The target is a cytochrome b5 heme-binding domain-containing protein.

Target sequence: MDFTADQLLQYNGTNPSNPIYVALKGRVFDVTTGKSFYGPGGSYAMFAGKDASRALAKMSKNDEDISSSLHGLTEKEIGVLDDWEKKFEAKYPVVGRVVS

Starting nanobody binder, numbered sequentially: EVQLVESGGGLVQPGRSLTLSCAASGFVSPIDLMGWYRQAPGKQRELVAAIDPFVTIYADSVKGRFTISRDNAKNSIYLQMNSLRPEDTALYYCALLADIDFELSEESAEYWGQGTQVTVSS

This is the structural model for those sequences.
Amino acid sequence: MDFTADQLLQYNGTNPSNPIYVALKGRVFDVTTGKSFYGPGGSYAMFAGKDASRALAKMSKNDEDISSSLHGLTEKEIGVLDDWEKKFEAKYPVVGRVVS
Amino acid sequence: EVQLVESGGGLVQPGRSLTLSCAASGFVSPIDLMGWYRQAPGKQRELVAAIDPFVTIYADSVKGRFTISRDNAKNSIYLQMNSLRPEDTALYYCALLADIDFELSEESAEYWGQGTQVTVSS
Repeated sequence: MDFTADQLLQYNGTNPSNPIYVALKGRVFDVTTGKSFYGPGGSYAMFAGKDASRALAKMSKNDEDISSSLHGLTEKEIGVLDDWEKKFEAKYPVVGRVVS
Repeated sequence: EVQLVESGGGLVQPGRSLTLSCAASGFVSPIDLMGWYRQAPGKQRELVAAIDPFVTIYADSVKGRFTISRDNAKNSIYLQMNSLRPEDTALYYCALLADIDFELSEESAEYWGQGTQVTVSS
């Protein structure tokens, strides 16, 4: 299934009838089993319903880093993002892709 | 493979402080979840504290007294233990957990250290 940014926002955990999604490197992951982290009040709740690629690469909670942009990332930061991708692939189902 | 080596344990009086260190050898990603567990004689191993890039987690019995920290450049985590009590007496283990975001049980740990003994006694 394809998700625009606006569609992805619907899966941010504020509607308990919806699963919780996080996008990373163009793929949308179902993180509902991790709702203690990604749900409202959780330590990772800021990523719910969003593309967290830049934030995960930089290990940053800053709002301006919660985006799909990889512009200006160092090789080390890209490596960190690749590590996150591997962990997400191992733990959470892929349910779609992010589209413009 | 990863090897974990704890240090800093010892015999201390109640109310005193200790700092435990855990150095990892081998490759450990900065995103890997690491933590401290402890086991008192006759009891099950229990979580003390865990850390990843975004969160720190503490057992209720140590909140406000213990602080976990991580130095990625040194591949190490630390446990600052203040206001120590006799019930903190245990063998303290460093662990690298296989999972992200979830399940701080013993079964989630991929690698364990050998442990360092902390004894709090008059």

All structures and changes in binding described here are computed, not measured in the laboratory.

Changing binder isoleucine 100 to threonine, in CDR3, should make binding tighter. Ile100 lies against target Trp84, Lys87 and Phe88 and makes a backbone hydrogen bond to Lys91, whereas the smaller, more polar threonine has no persistent contact. The contacts do not explain the gain. Thr100 is carried forward.

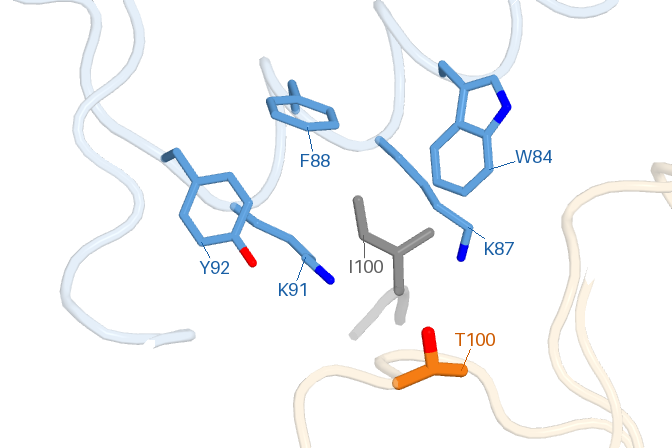
Binder isoleucine 100 (gray) to threonine (orange), with target Trp84, Lys87, Phe88 and Lys91 in blue. The close-ups each come from a single predicted structure, whose polar contacts are dashed; the discussion ignores those that don't recur across predictions.

The next mutant changes proline 53 to leucine in CDR2 and is predicted to bind far more weakly than the best design so far. Pro53 rests against target Met59 and Trp84; with leucine, the binder cannot be placed reliably. The compact ring may both fit this hydrophobic surface and hold the loop in shape.

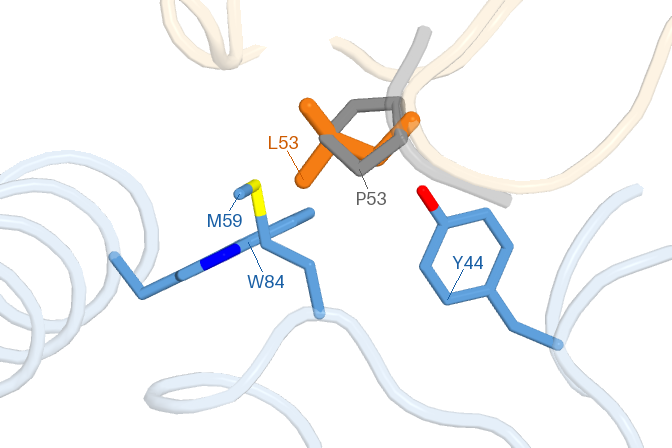
Binder proline 53 to leucine, with target Tyr44, Met59 and Trp84.

Given proline 30 to lysine in CDR1, the mutant is expected to fall far short of the best design so far. Lysine still touches target Met59, and binder Thr100 gains a backbone hydrogen bond to target Lys91. However, binder Pro53 loses target Trp84, and binder Asp101 loses its salt bridge to Lys91. Removing the rigid proline may shift how the loops sit.

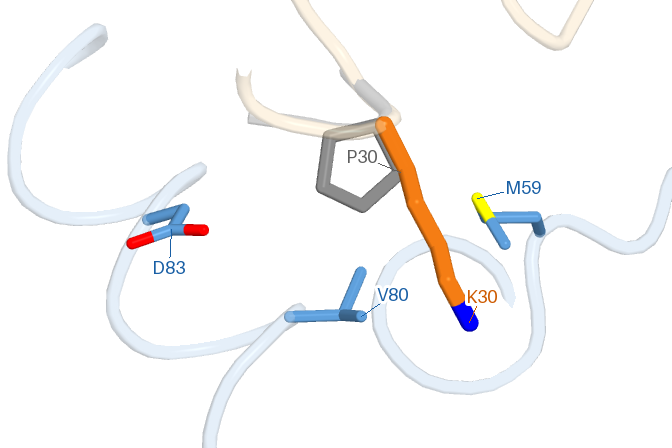
Binder proline 30 to lysine, with target Met59, Val80 and Asp83.

The aspartate 101 to asparagine mutant, in CDR3, is predicted to bind worse. Asp101 forms a salt bridge with target Lys91 and a hydrogen bond with target Tyr92, while asparagine only grazes Lys91. The two side chains are similar in size, so the lost negative charge is the likely cause.

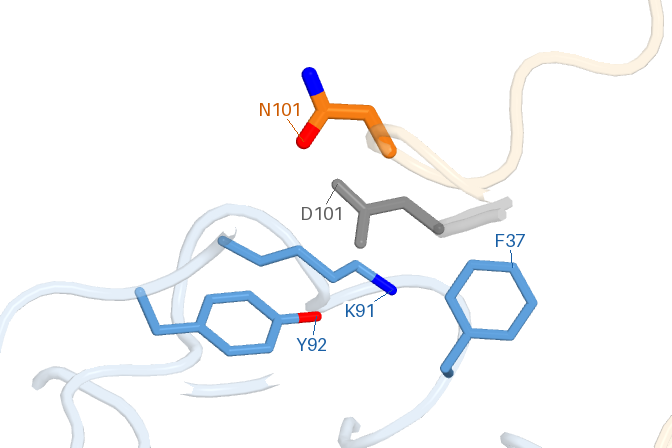
Binder aspartate 101 to asparagine, with target Phe37, Lys91 and Tyr92.

As for valine 55 to methionine in CDR2, the design ends up with better predicted binding. Valine reaches only target Ser43, whereas methionine also meets Tyr44. Its longer, flexible side chain probably covers more of the nonpolar surface there. Met55 joins Thr100 in the best design so far.

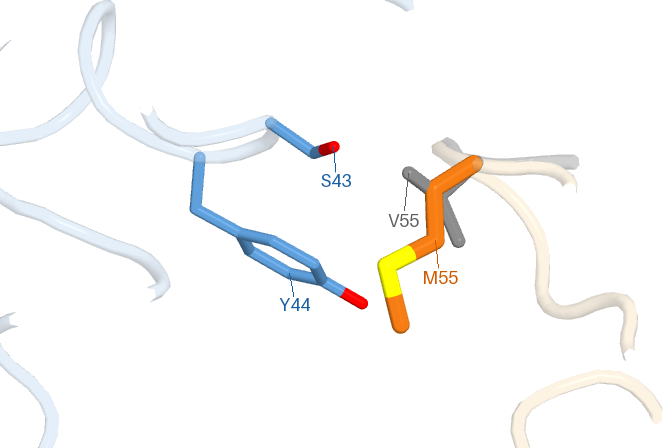
Binder valine 55 to methionine, with target Ser43 and Tyr44.

Changing glutamate 107 to aspartate in CDR3 should make little difference to binding. The substitution shortens the side chain and preserves its charge, and neither residue has a lasting contact with the target. Glu107 stays.

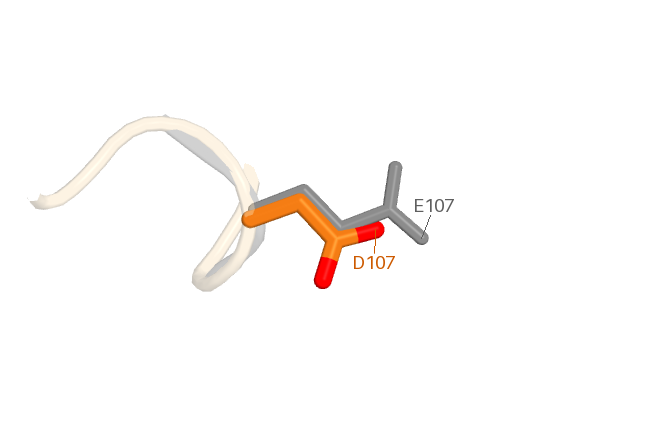
Binder glutamate 107 to aspartate, with no target residue near enough to show.

Another mutant changes binder methionine 55 to histidine and is predicted to bind far more weakly than the best design so far. Histidine keeps the contact with target Ser43 and adds a hydrogen bond to it, but no longer reaches Tyr44. Binder Asp52 and Asp99 also lose their packing against target Tyr44 and Lys91, respectively. The new polar bond apparently cannot make up for these losses.

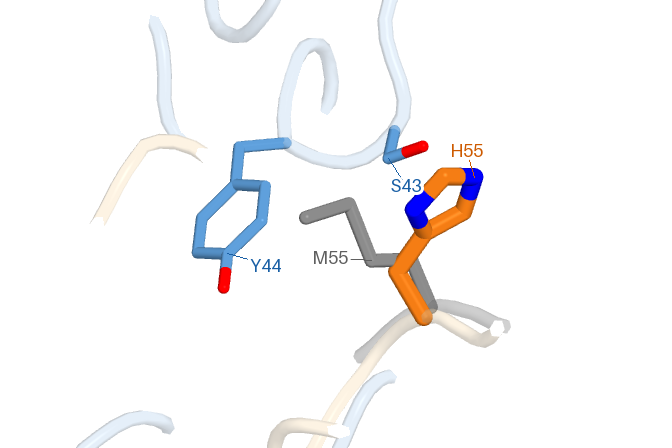
Binder methionine 55 to histidine, with target Ser43 and Tyr44.

Given phenylalanine 102 to glycine, leucine 104 to phenylalanine and alanine 109 to valine, all in CDR3, the mutant is expected to surpass the best design so far. Phe102 lies against target Phe37, whereas glycine only brushes Ser36 and Phe37. Binder position 104, previously out of contact, now touches Phe37 lightly, and position 109 has no steady contact either way. Binder Asp99 moves its salt bridge from target Lys91 to Lys87, and binder Thr100 gains a backbone hydrogen bond to Lys91. The loop may settle more favorably, but no single substitution can be credited. All three are carried forward.

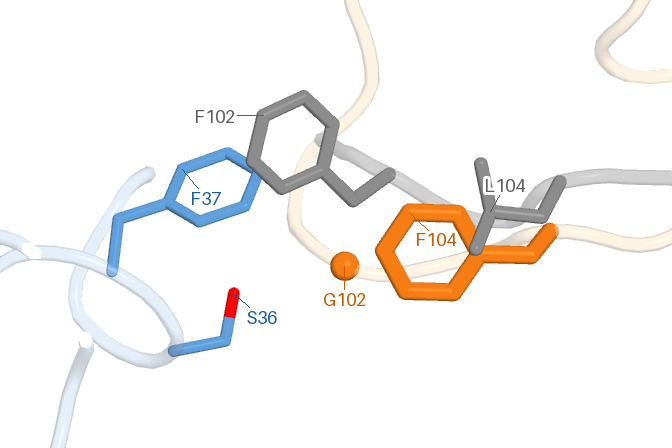
Binder phenylalanine 102 to glycine and leucine 104 to phenylalanine, with target Ser36 and Phe37.

The isoleucine 31 to threonine mutant, in CDR1, is predicted to bind about as well. Ile31 contacts target Asp83, Trp84 and Lys87, and threonine keeps the latter two. Meanwhile, binder Asp101 gains contact with target Gly34 and a hydrogen bond to Tyr92. A smaller branched residue seems to fit, but the substitution is not kept.

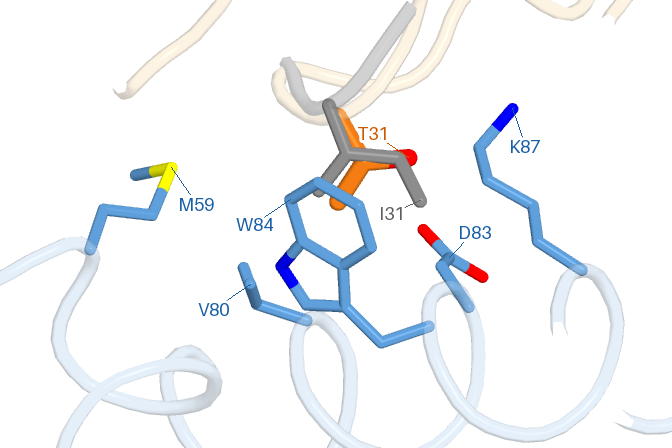
Binder isoleucine 31 to threonine, with target Asp83, Trp84 and Lys87.

As for isoleucine 31 to phenylalanine, aspartate 52 to tyrosine and aspartate 101 to methionine, the binder ends up with far worse predicted binding and no reliable placement. Before the change, Asp52 in CDR2 hydrogen-bonds to target Tyr44, and binder Asp101 has a salt bridge to target Lys91 and a backbone hydrogen bond to Ser36. Added bulk and lost charge could both contribute, but their effects cannot be separated.

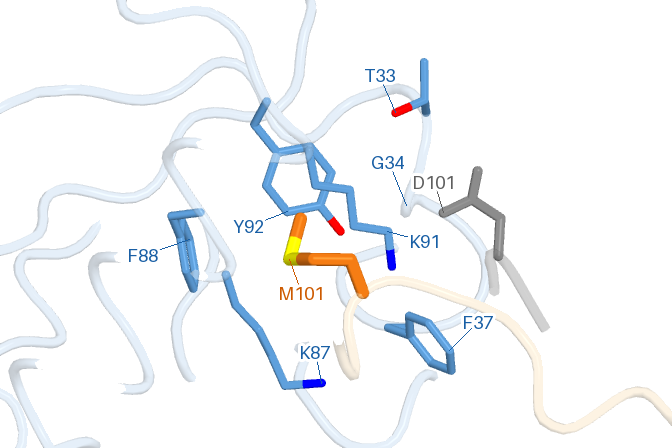
Binder aspartate 101 to methionine, overlaid on the earlier design's pose, with target Phe37, Lys91 and Tyr92.

Changing binder isoleucine 31 to tryptophan, threonine 100 to leucine and aspartate 101 to glutamine should make binding much weaker. The substitutions put a large ring where isoleucine meets target Trp84 and alter both residues that bond to target Lys91, removing the charge that pairs with it. The modelled complex is too uncertain to define new contacts.

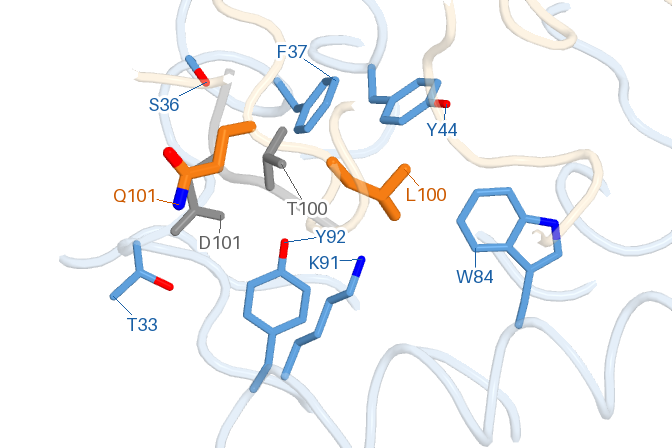
Binder aspartate 101 to glutamine and threonine 100 to leucine, with target Ser36, Phe37, Lys91 and Tyr92.

With isoleucine 31 to tryptophan alone, the binder is predicted to bind far more weakly than the best design so far. Again, no dependable arrangement emerges. The space beside target Asp83, Trp84 and Lys87 accepts isoleucine or threonine but is probably too tight for an indole ring. This substitution could account for the preceding result, though its companions there are not thereby shown to be harmless.

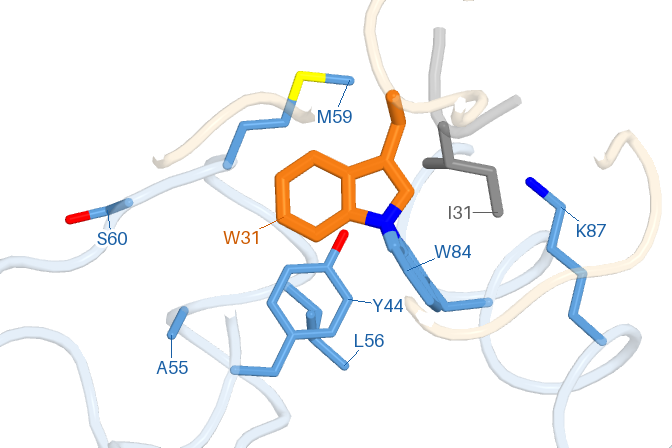
Binder isoleucine 31 to tryptophan, with target Met59, Trp84 and Lys87.

Given serine 29 to histidine, proline 53 to phenylalanine and aspartate 99 to tyrosine, one in each CDR, the mutant is expected to fall far short of the best design so far. The original residues supply, respectively, a hydrogen bond to target Asp83, packing against Met59 and Trp84, and a salt bridge to Lys87. With large rings at all three positions, the binder's placement is unresolved. The earlier leucine result makes position 53 a plausible contributor.

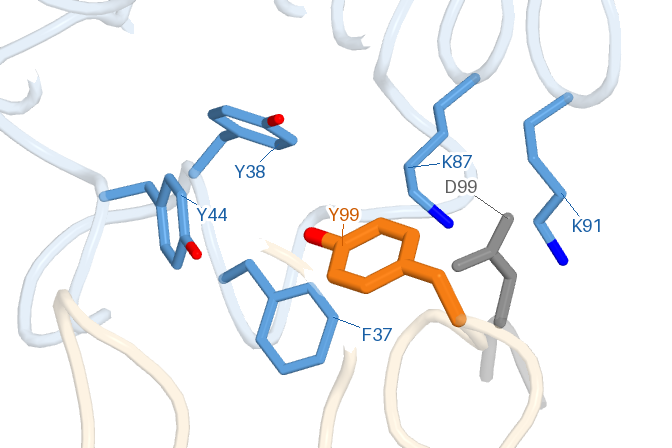
Binder aspartate 99 to tyrosine, with target Phe37, Lys87 and Lys91.

The serine 29 to arginine mutant, in CDR1, is predicted to bind about as well. Serine's hydrogen bond to target Asp83 gives way to packing against the same residue, with no salt bridge despite the opposite charges. The exchange appears roughly even, and Ser29 stays.

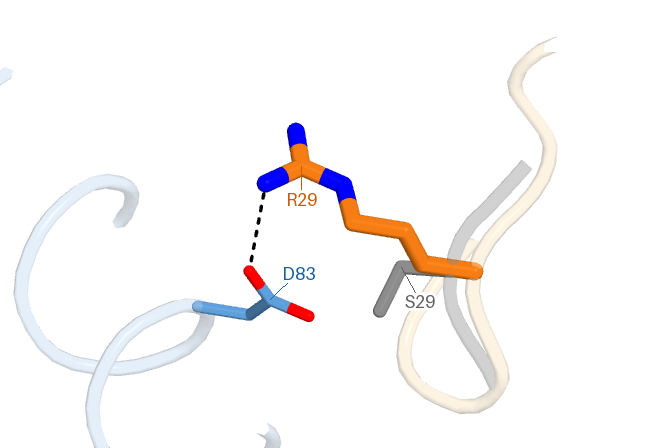
Binder serine 29 to arginine, with target Asp83.

As for proline 53 to valine, the binder ends up with worse predicted binding. Valine preserves the contacts with target Met59 and Trp84, but the adjacent binder Phe54 loses its backbone hydrogen bond to target Lys61 and its contact with Trp84. Together with the larger loss for leucine, this suggests that proline positions its neighbor as well as filling a small space.

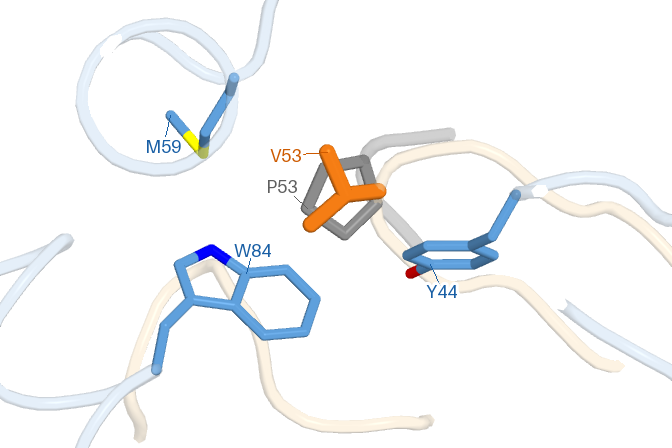
Binder proline 53 to valine, with target Tyr44, Met59 and Trp84.

Changing binder aspartate 101 to glutamate should leave binding about the same. Glutamate retains the salt bridge to target Lys91 and the backbone hydrogen bond to Ser36, and also reaches Thr33 and Tyr92, hydrogen-bonding to the latter. These additions bring no clear benefit, and Asp101 stays. Considering the loss with asparagine, charge appears to matter more than length.

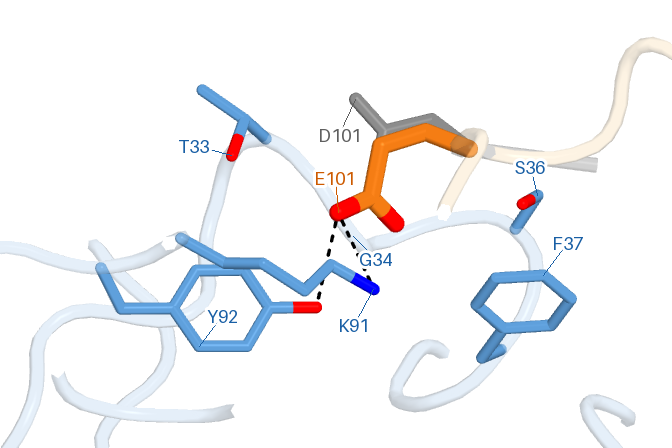
Binder aspartate 101 to glutamate, with target Thr33, Ser36, Lys91 and Tyr92.

A mutant combining binder isoleucine 31 to phenylalanine, phenylalanine 54 to tryptophan and glycine 102 to isoleucine is predicted to bind far more weakly than the best design so far. Phe54, in CDR2, occupies a pocket formed by target Tyr44, Phe47, Leu56, Met59, Ser60, Lys61 and Trp84, whereas the mutant has no well-defined position on the target. Every substitution adds bulk, so crowding is plausible, though its source is not isolated.

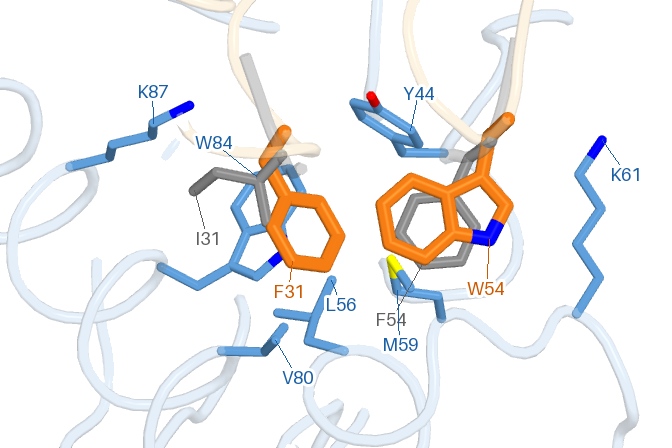
Binder phenylalanine 54 to tryptophan and isoleucine 31 to phenylalanine, with target Tyr44, Leu56, Met59, Trp84 and Lys87.

Given phenylalanine 54 to leucine, the binder is expected to fall far short of the best design so far. Leucine keeps most of the pocket contacts and the backbone hydrogen bond to target Lys61, but does not reach Leu56. Binder Pro30, Asp52 and Pro53 lose their packing against target Met59, Tyr44 and Trp84, respectively, although binder Phe104 settles against target Phe37. The phenyl ring probably fills the pocket in a way that also seats the surrounding residues.

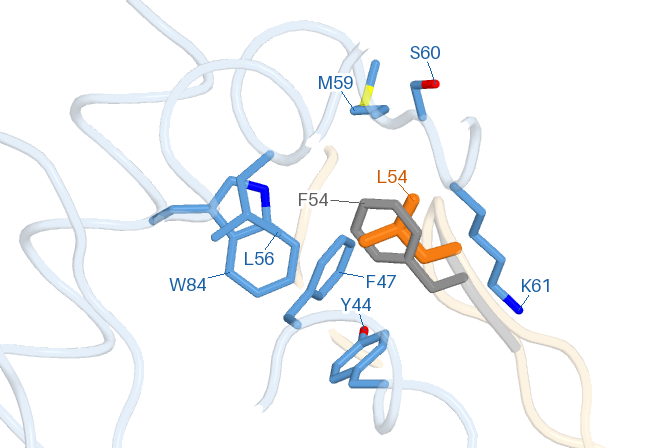
Binder phenylalanine 54 to leucine, with target Tyr44, Phe47, Leu56, Met59, Lys61 and Trp84.

The glutamate 103 to aspartate mutant, in CDR3, is predicted to bind about as well. Neither acidic side chain engages the target consistently, which probably explains why shortening it matters little. Glu103 stays.

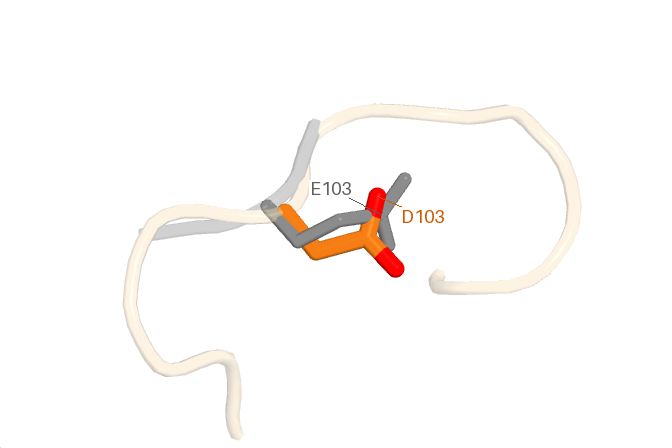
Binder glutamate 103 to aspartate, with no target residue near enough to show.

The best design overall carries isoleucine 100 to threonine, valine 55 to methionine, phenylalanine 102 to glycine, leucine 104 to phenylalanine and alanine 109 to valine. It is predicted to bind far better than the starting nanobody, and its interface is modelled with confidence.

Final sequence: EVQLVESGGGLVQPGRSLTLSCAASGFVSPIDLMGWYRQAPGKQRELVAAIDPFMTIYADSVKGRFTISRDNAKNSIYLQMNSLRPEDTALYYCALLADTDGEFSEESVEYWGQGTQVTVSS

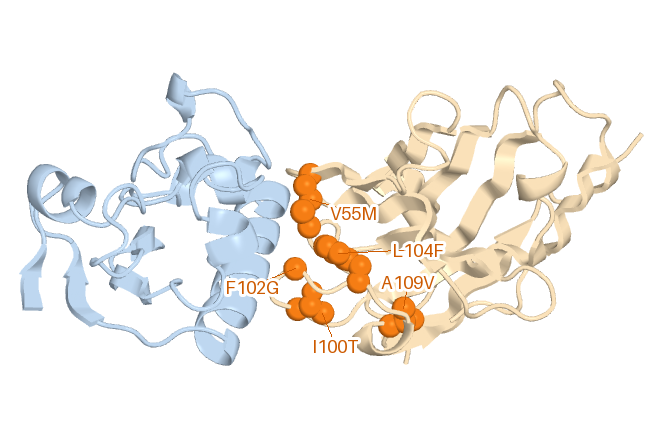
The whole final complex, with the target in pale blue, the binder in pale orange and the side chains that differ from the start as orange spheres.

For this target, the predictions favor a binder with Phe54 in the largely hydrophobic pocket between target Tyr44, Leu56 and Trp84, supported by prolines at binder positions 30 and 53 against target Met59. They favor a modest branched residue, isoleucine or threonine, at binder position 31, and methionine over valine or histidine at 55, which in the final complex lies against target Phe37 and Ser43.

Around this core, they favor an acidic residue at binder position 101 to pair with target Lys91, and threonine over isoleucine at 100. Binder Asp52 and Asp99 add polar bonds to target Tyr44 and Lys87, though neither is tested alone, and binder Gly102, Phe104 and Val109 are supported only as a set. Binder positions 29, 103 and 107 tolerate the single substitutions tried. The changes to avoid in the binder are replacing either proline, putting a large aromatic ring at 31, reducing Phe54 to leucine, placing histidine at 55 and removing the charge at 101.